Scientist: The target is a phage protein: MNMNAEPIKKSLYDKLKAQGVNRVKLCFSGGSDEGFLDVFIYPEFDYKDEAARDLVKEVENWAWEVYSYSGAGEGNDYGDNITYDLVENTVETEEWYMERTYGDSSEGELVVEDEE

The starting binder is a nanobody: QVQLQESGGGLVQAGGSLRLSCAASGHTDSLYVMGWFRQAPGKEREFVGAINVITDRTSYADSVKDRFTISRDNAKNTVYLEMNNLKPEDTAVYYCAARPRSEKYPGPTYGIAYWGQGTQVTVSS

The two are predicted to dock like this:
């Protein structure tokens, strides 16, 4: 079952709109015991911008107040993305998995080294 | 490009403590996650822990939770791994790892773009 999106706190919504943010994406991923969160804010901010870094911090703190995400399972093989569209006022969720895929194979002659 | 340099490895008795450092240099402004992996002889490399370098939020593998602590010195682009109550099972080469922000490979274990050369930690019984 996919995660249910939580309502965004009004004070955070208003701050994001005032700062010109169009979209916020929460990328949760699973690890051993603990989940991990990557936050994306659009339009993309310059990482050197202190105001942008503070805004990412506010979003992450809010997200962990309203969501819990277990890292149960091996490594970060799965996750859930929650995207808040602040222009259309919609929220989308998507689930993802990491899978092994195999490339092309080849064959050659076995060469046995002389042991002199 | 980003270069990672580990230091602080060595030999320690079981129950002891050790602190590893990882200094990042080069184009470090783009880094989003830094962390630690380890590899014991004959085993696959395994995740130890990571820190989000924007928010300082940390995540740990079950096997080291409550014994290991990751911290960061932003002024020096340096991440630390404090290892307490060490066990012989913690013997491994410890690697510093880092990645930029990535929508394709989020989380602390996938999408690692930069690796250090490793530092040996040996815990004697």
């Amino acid at each position: 079952m996919n995660m249910n999106a939580e309502p965004i706190k009004k004070s955070l919504y208003d701050k994001l709109k005032a700062q010109g943010v169009n979209r916020v994406k929460l990328c949760f991923s699973g690890g051993s015991d603990e989940g991990f969160l990557d936050v994306f804010i659009y339009p993309e901010f310059d990482y050197k911008d202190e105001a942008a870094r503070d805004l990412v911090k506010e979003v992450e703190n809010w997200a962990w107040e309203v969501y819990s995400y277990s890292g149960a399972g091996e490594g970060n093989d799965y996750g859930d993305n929650i995207t808040y569209d602040l222009v259309e006022n919609t929220v989308e969720t998507e689930e993802w998995y990491m899978e092994r895929t195999y490339g092309d194979s080849s064959e050659g002659e076995l060469v046995v080294e002389d042991e002199e | 490009q980003v270069q990672l340099q580990e230091s602080g490895g060595g030999l320690v008795q079981a129950g002891g403590s050790l602190r590893l450092s990882c200094a990042a240099s080069g184009h470090t402004d783009s880094l989003y996650v830094m962390g630690w992996f380890r590899q014991a002889p004959g085993k696959e490399r395994e995740f130890v822990g990571a820190i989000n370098v924007i928010t300082d939020r940390t995540s740990y593998a079950d096997s080291v939770k409550d014994r290991f602590t990751i911290s960061r010195d932003n002024a020096k682009n340096t991440v630390y791994l404090e290892m307490n109550n060490l066990k012989p099972e913690d013997t491994a080469v410890y690697y510093c790892a880092a990645r930029p922000r990535s929508e394709k490979y989020p989380g602390p274990t996938y999408g690692i773009a930069y690796w250090g050369q490793g530092t040996q930690v040996t815990v004697s019984s």

How does it sit?

Colleague: Every structure and outcome here comes from a computer model's assessment of the interface, not from measurement. Numbering runs sequentially along each chain, without an antibody scheme.

The binder's Tyr32 in CDR1, and Arg99, Pro106 and Gly107 in CDR3, gather around Asp38 on a target strand. Binder Val33, Ser59 and Pro108 rest against target Phe36, while CDR2 also meets a target helix at Arg53, Val56, Lys57, Glu60 and Trp64.

Scientist: Binder Thr55 touches target Lys57 and hydrogen-bonds to Glu60, and binder Ser59 meets target Phe36. Could you tell me whether Thr55 to Tyr with Ser59 to Ala improves affinity?

Colleague: No, predicted affinity drops sharply, and no reliable pose emerges. Tyrosine may be too large to keep the Glu60 bond, though either substitution could be responsible. The starting design remains the parent sequence.

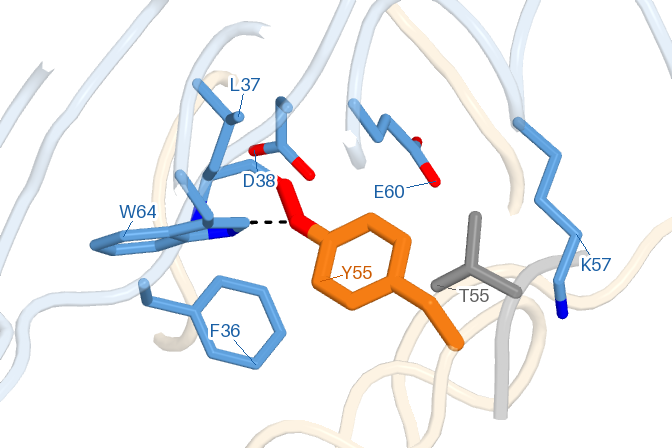
Thr55 to Tyr near target Lys57, Glu60 and Trp64, with the old side chain gray, the new one orange and target residues blue. Each close-up shows one of several predicted models, with close polar atoms joined by dashes; the text counts only contacts that most of the models share.

Scientist: Binder Ser30 grazes target Tyr47, Ile54 lies against target Arg53 and Val56, and Arg57 against target Trp64. Does Ser30 to Ile, Ile54 to Gly and Arg57 to Leu outperform the parent sequence?

Colleague: No, it is predicted to underperform badly, and its placement is uncertain. Glycine removes a side chain that covers the helix, which plausibly contributes.

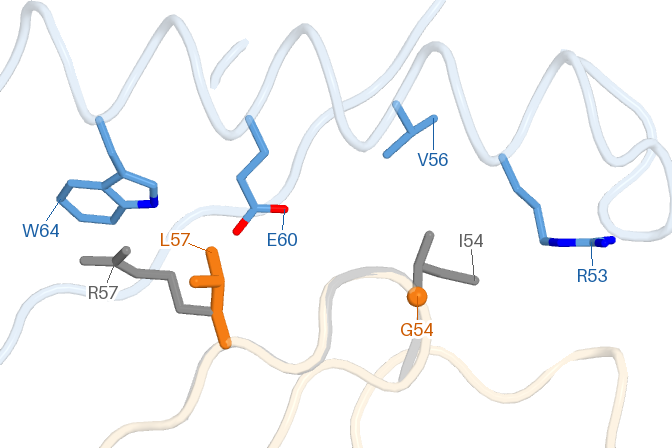
Arg57 to Leu and Ile54 to Gly, overlaid on the parent pose near target Arg53, Val56 and Trp64.

Scientist: Binder Glu103 pairs with target Lys25, touches Phe40 and hydrogen-bonds to Tyr42. Binder Gly107 bonds through its backbone to target Asp38. Would Glu103 to Leu and Gly107 to Ile, with Arg57 to Ile beside target Trp64, leave binding unaffected?

Colleague: No, modelled binding would drop steeply. There is no dependable pose, but a branched side chain replacing glycine might push the backbone away from Asp38.

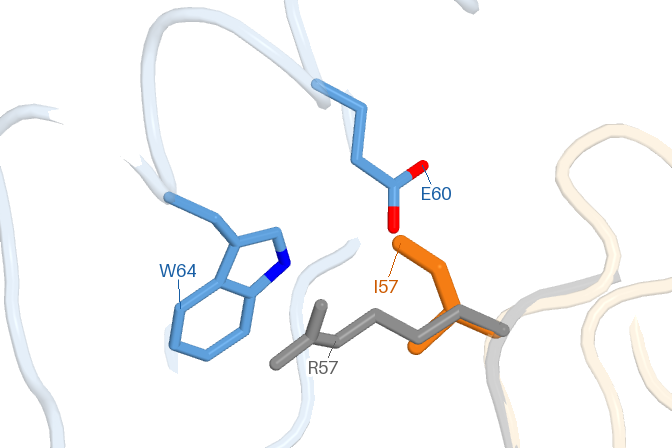
Arg57 to Ile, overlaid on the parent pose near target Glu60 and Trp64.

Scientist: Binder Tyr32 touches target Asp38 and hydrogen-bonds to the Val39 backbone, while binder Thr109 bonds to target Asn76. Tyr32 to Phe with Thr109 to Val: good idea or bad?

Colleague: Neither, really. Predicted binding holds about steady, so the parent sequence stays. Phe32 leans on target Tyr47, and Val109 finds no consistent partner. Both hydroxyls seem dispensable here, unless the new ring contact compensates.

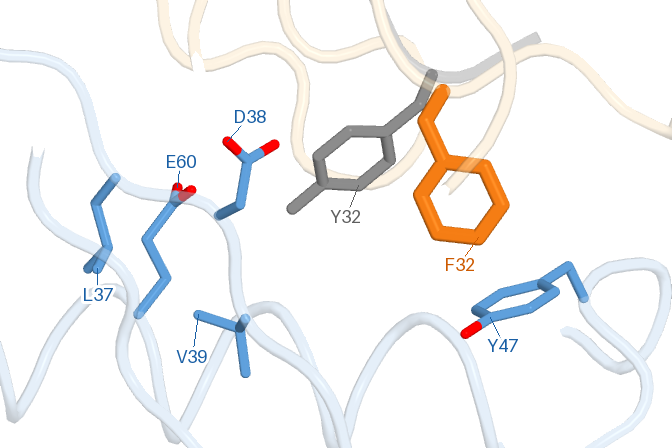
Tyr32 to Phe near target Asp38, Val39 and Tyr47.

Scientist: Binder Asn52 skims target Phe36, Leu37 and Glu60, Thr55 bonds to that glutamate, and Pro106 contacts target Cys27, Asp38 and Trp96. Do Asn52 to Ser, Thr55 to Ala and Pro106 to Ser sacrifice binding strength?

Colleague: Yes, much of the predicted strength goes, along with any settled pose. Alanine's side chain cannot hydrogen-bond, and losing proline may loosen CDR3.

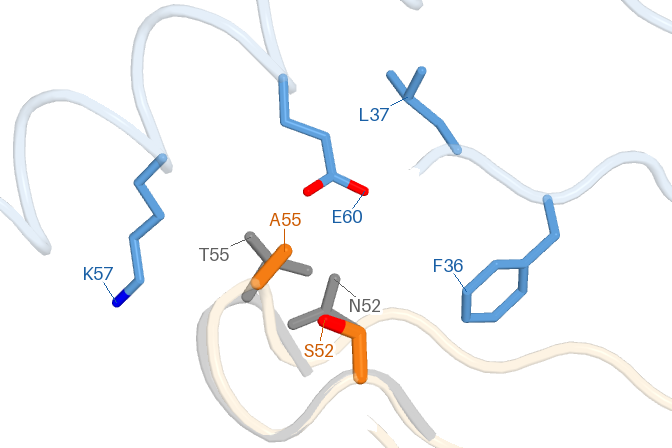
Thr55 to Ala and Asn52 to Ser, overlaid on the parent pose near target Phe36, Leu37 and Glu60.

Scientist: Binder Tyr32 and Gly107 both contact target Asp38. Judge Tyr32 to Lys with Gly107 to Leu: does binding drop?

Colleague: Yes, computed binding drops heavily, leaving the contacts unclear. Lysine might seem suited to aspartate, but the lost ring or crowding by leucine may outweigh any attraction.

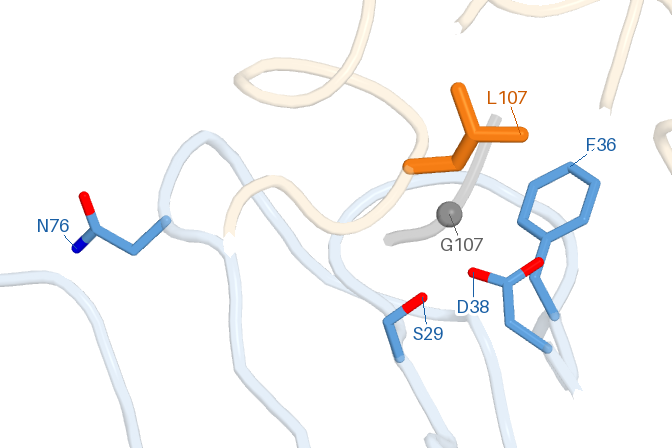
Gly107 to Leu near target Ser29, Phe36, Asp38 and Asn76.

Scientist: Binder Pro108 rests on target Phe36, and Tyr110 touches target Asn76 and Met98 and hydrogen-bonds to Asp77. Could you tell me whether Pro108 to Met and Tyr110 to His, with Tyr32 to Lys beside target Asp38, improve affinity?

Colleague: No, predicted affinity drops, and the pose is unreliable. The loss is milder than in the previous step, which shares Lys32, suggesting that Leu107 costs more than Met108 and His110 together.

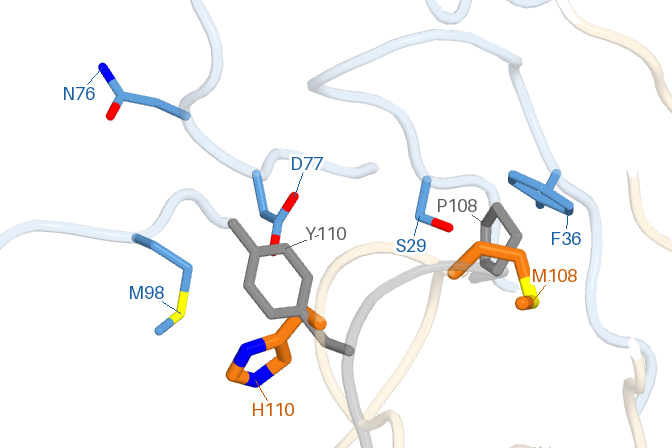
Tyr110 to His and Pro108 to Met near target Phe36, Asn76, Asp77 and Met98.

Scientist: Binder Thr55 and Thr109 hydrogen-bond to target Glu60 and Asn76, respectively. Does Thr55 to Lys with Thr109 to His outperform the parent sequence?

Colleague: No, it is expected to underperform by a wide margin, with no clear placement. Both replacements may be too large, and lysine could be repelled by target Lys57.

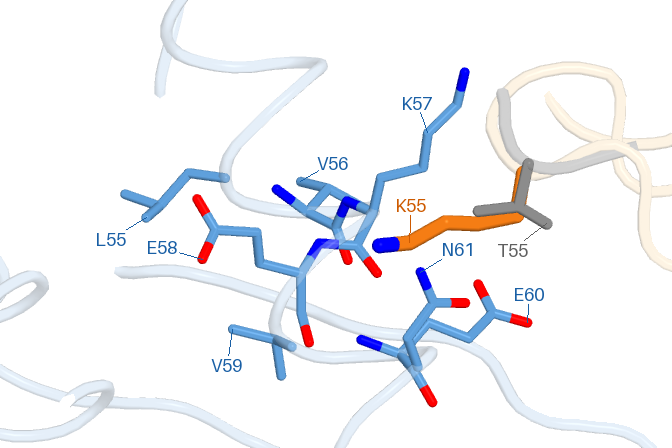
Thr55 to Lys, overlaid on the parent pose near target Val56, Lys57 and Glu60.

Scientist: Binder Asn52 brushes target Phe36, Leu37 and Glu60, Arg57 meets target Trp64, and Gly107 bonds to target Asp38. Is it true that Asn52 to Asp, Arg57 to His and Gly107 to Phe would leave binding unaffected?

Colleague: No, predicted binding would fall a long way. Lacking a trustworthy pose, I can only suspect bulk at binder position 107 again, or the added negative charge near Glu60.

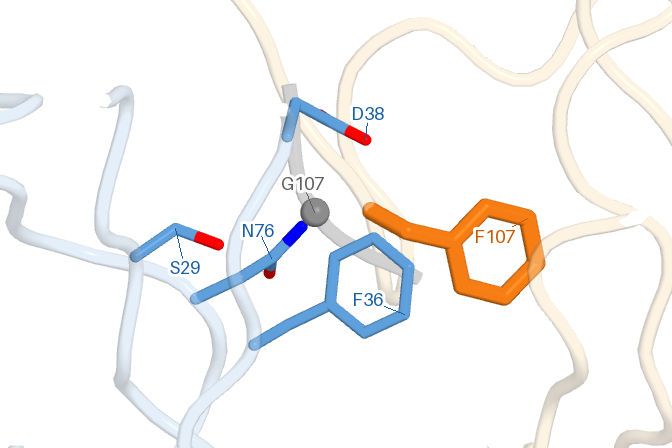
Gly107 to Phe near target Ser29, Phe36, Asp38 and Asn76.

Scientist: Binder Tyr32 contacts target Asp38 and Val39, and Thr55 contacts target Lys57 and Glu60. Tyr32 to Asp with Thr55 to Val: good idea or bad?

Colleague: Bad idea by the prediction, as binding drops. Asp32 puts a negative charge beside target Asp38, which also loses its contact with binder Pro106. Val55 touches target Val56 and Lys57 but cannot bond to Glu60. Repulsion and the missing bond may both matter.

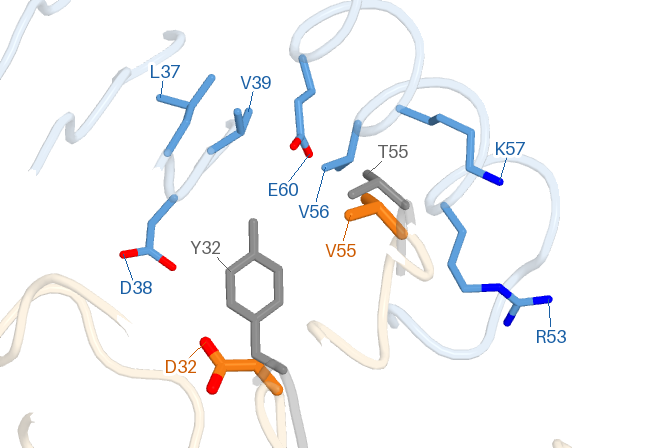
Thr55 to Val and Tyr32 to Asp near target Asp38, Val56, Lys57 and Glu60.

Scientist: Binder Tyr32 sits against target Asp38, and Tyr110 bonds to target Asp77. Does Tyr32 to Arg with Tyr110 to Phe sacrifice binding strength?

Colleague: Yes, the modelled loss is large and the pose unresolved. Every step placing a charge at binder position 32 has fared worse, although the missing Tyr110 hydroxyl could also contribute. The parent sequence is still the starting design.

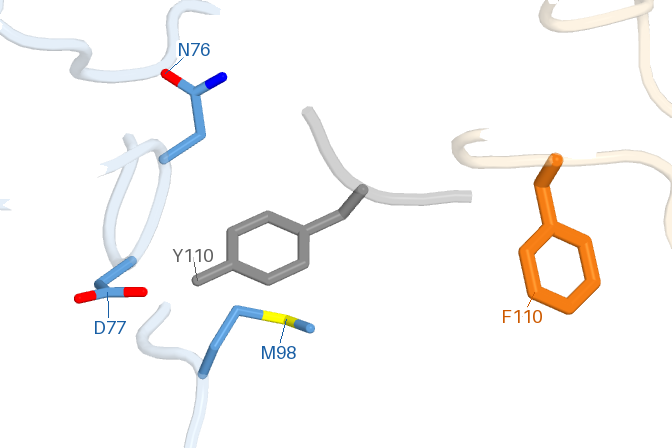
Tyr110 to Phe, overlaid on the parent pose near target Asn76, Asp77 and Met98.

Scientist: Binder Ser30 grazes target Tyr47, while Arg101 lies on target Phe40 and Tyr47, hydrogen-bonding to the latter. Judge Ser30 to Ala with Arg101 to Asn: does binding drop?

Colleague: No, predicted binding climbs, and this becomes the parent sequence. Ala30 has no steady partner. Asn101 keeps the Phe40 contact and Tyr47 bond and adds a bond to the target's Val39 backbone. Binder Tyr32 and Ile54 now touch Tyr47, and binder Ser59 bonds to target Ser32. A short amide probably suits the strand's backbone, though neither substitution is tested alone.

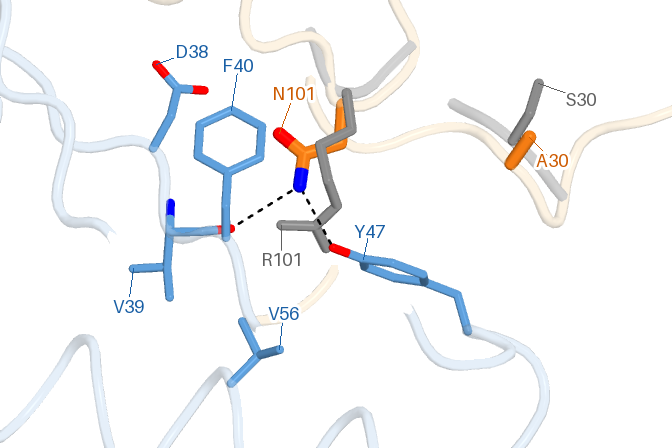
Arg101 to Asn and Ser30 to Ala near target Val39, Phe40 and Tyr47.

Scientist: Binder Ile54 now touches target Tyr47, Arg53 and Val56. Binder Glu103 pairs with target Lys25 and contacts Phe40 and Tyr42. Could you tell me whether Ile54 to Trp with Glu103 to Asn improves affinity?

Colleague: Yes, predicted affinity improves, and both carry forward. Trp54 keeps the same partners, perhaps covering them more fully. Asn103 retains Phe40 and the Tyr42 hydrogen bond, so the lost salt bridge seems expendable. Binder Tyr32 trades target Tyr47 for a bond to Glu60, binder Phe47 meets target Asp33, and binder Asp29 loses its salt bridge to target Lys48.

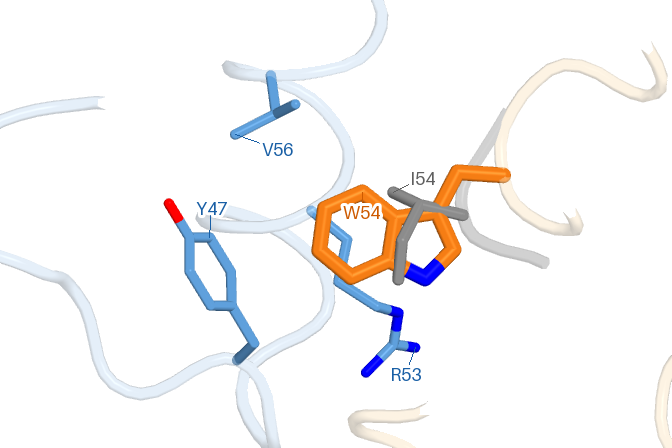
Ile54 to Trp near target Tyr47, Arg53 and Val56.

Scientist: Binder Ala30 skims target Tyr47, Arg99 forms a salt bridge with target Asp38, and Pro108 rests on target Phe36. Do Ala30 to Leu, Arg99 to Asn and Pro108 to Ala sacrifice binding strength?

Colleague: Yes, computed strength falls sharply, so the parent sequence stays. No firm pose emerges, but removing Asp38's charged partner and a loop-stiffening proline could each hurt.

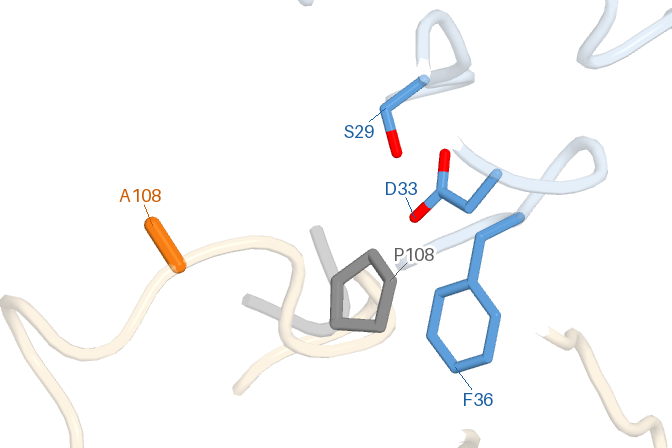
Pro108 to Ala, overlaid on the parent pose near target Ser29, Asp33 and Phe36.

Scientist: Binder Asp29 only brushes target Tyr47, Lys48 and Arg53, Thr55 touches target Lys57 and Glu60, and Arg57 meets target Trp64. Would Asp29 to Glu, Thr55 to Asn and Arg57 to Ser leave binding unaffected?

Colleague: No, predicted binding would rise, and all three are kept. The pose shifts, with binder Glu29 and His27 reaching target Tyr47. Binder Asn52, Asn55 and Ser57 hydrogen-bond to the target's Leu37 backbone, and Asn52 and Ser57 also touch target Phe36. Asn55 bonds to target Glu60 as Asn52 lets go of it. Binder Phe47 leaves target Asp33, and Ser59 loses a bond to the target's Glu34 backbone. Small polar side chains may let CDR2 settle closer to the strand.

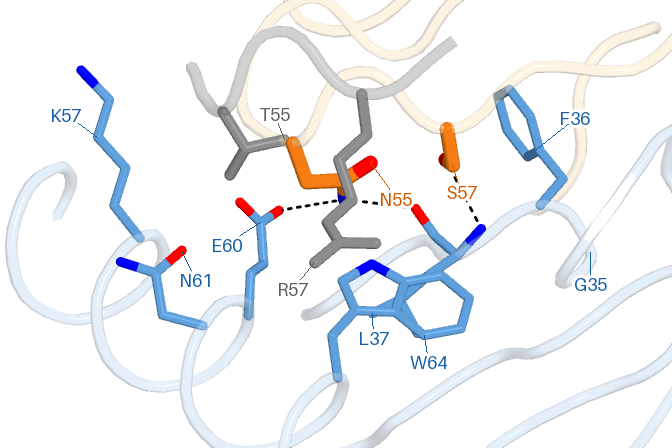
Thr55 to Asn and Arg57 to Ser near target Phe36, Leu37, Glu60 and Trp64.

Scientist: Which design is best overall?

Colleague: That one, with a confidently modelled interface and predicted binding far above the start. It carries Asp29 to Glu, Ser30 to Ala, Ile54 to Trp, Thr55 to Asn, Arg57 to Ser, Arg101 to Asn and Glu103 to Asn: QVQLQESGGGLVQAGGSLRLSCAASGHTEALYVMGWFRQAPGKEREFVGAINVWNDSTSYADSVKDRFTISRDNAKNTVYLEMNNLKPEDTAVYYCAARPNSNKYPGPTYGIAYWGQGTQVTVSS

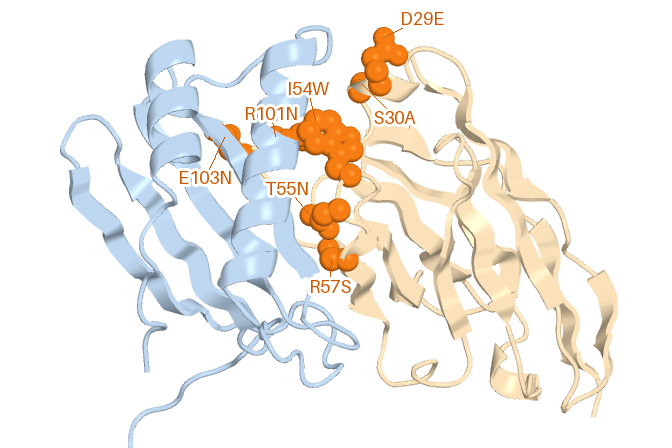
The final complex, with the target pale blue, the binder pale orange and side chains that differ from the start as orange spheres.

Scientist: What does this target want from a binder?

Colleague: The substitutions come in groups, so individual preferences are inferences. The predictions favor short, neutral polar side chains along the target strand from Phe36 to Tyr42: asparagine at binder positions 52, 55, 101 and 103, and serine at 57. They favor a large hydrophobic residue at binder position 54 against the helix, an uncharged aromatic at 32, and keeping Arg99 and Gly107 at target Asp38, with binder Pro106, Pro108 and Tyr110 packing nearby. In the binder, they disfavor charge at 32, bulk at 107, greasy replacements at 57, and long or nonpolar side chains at 55.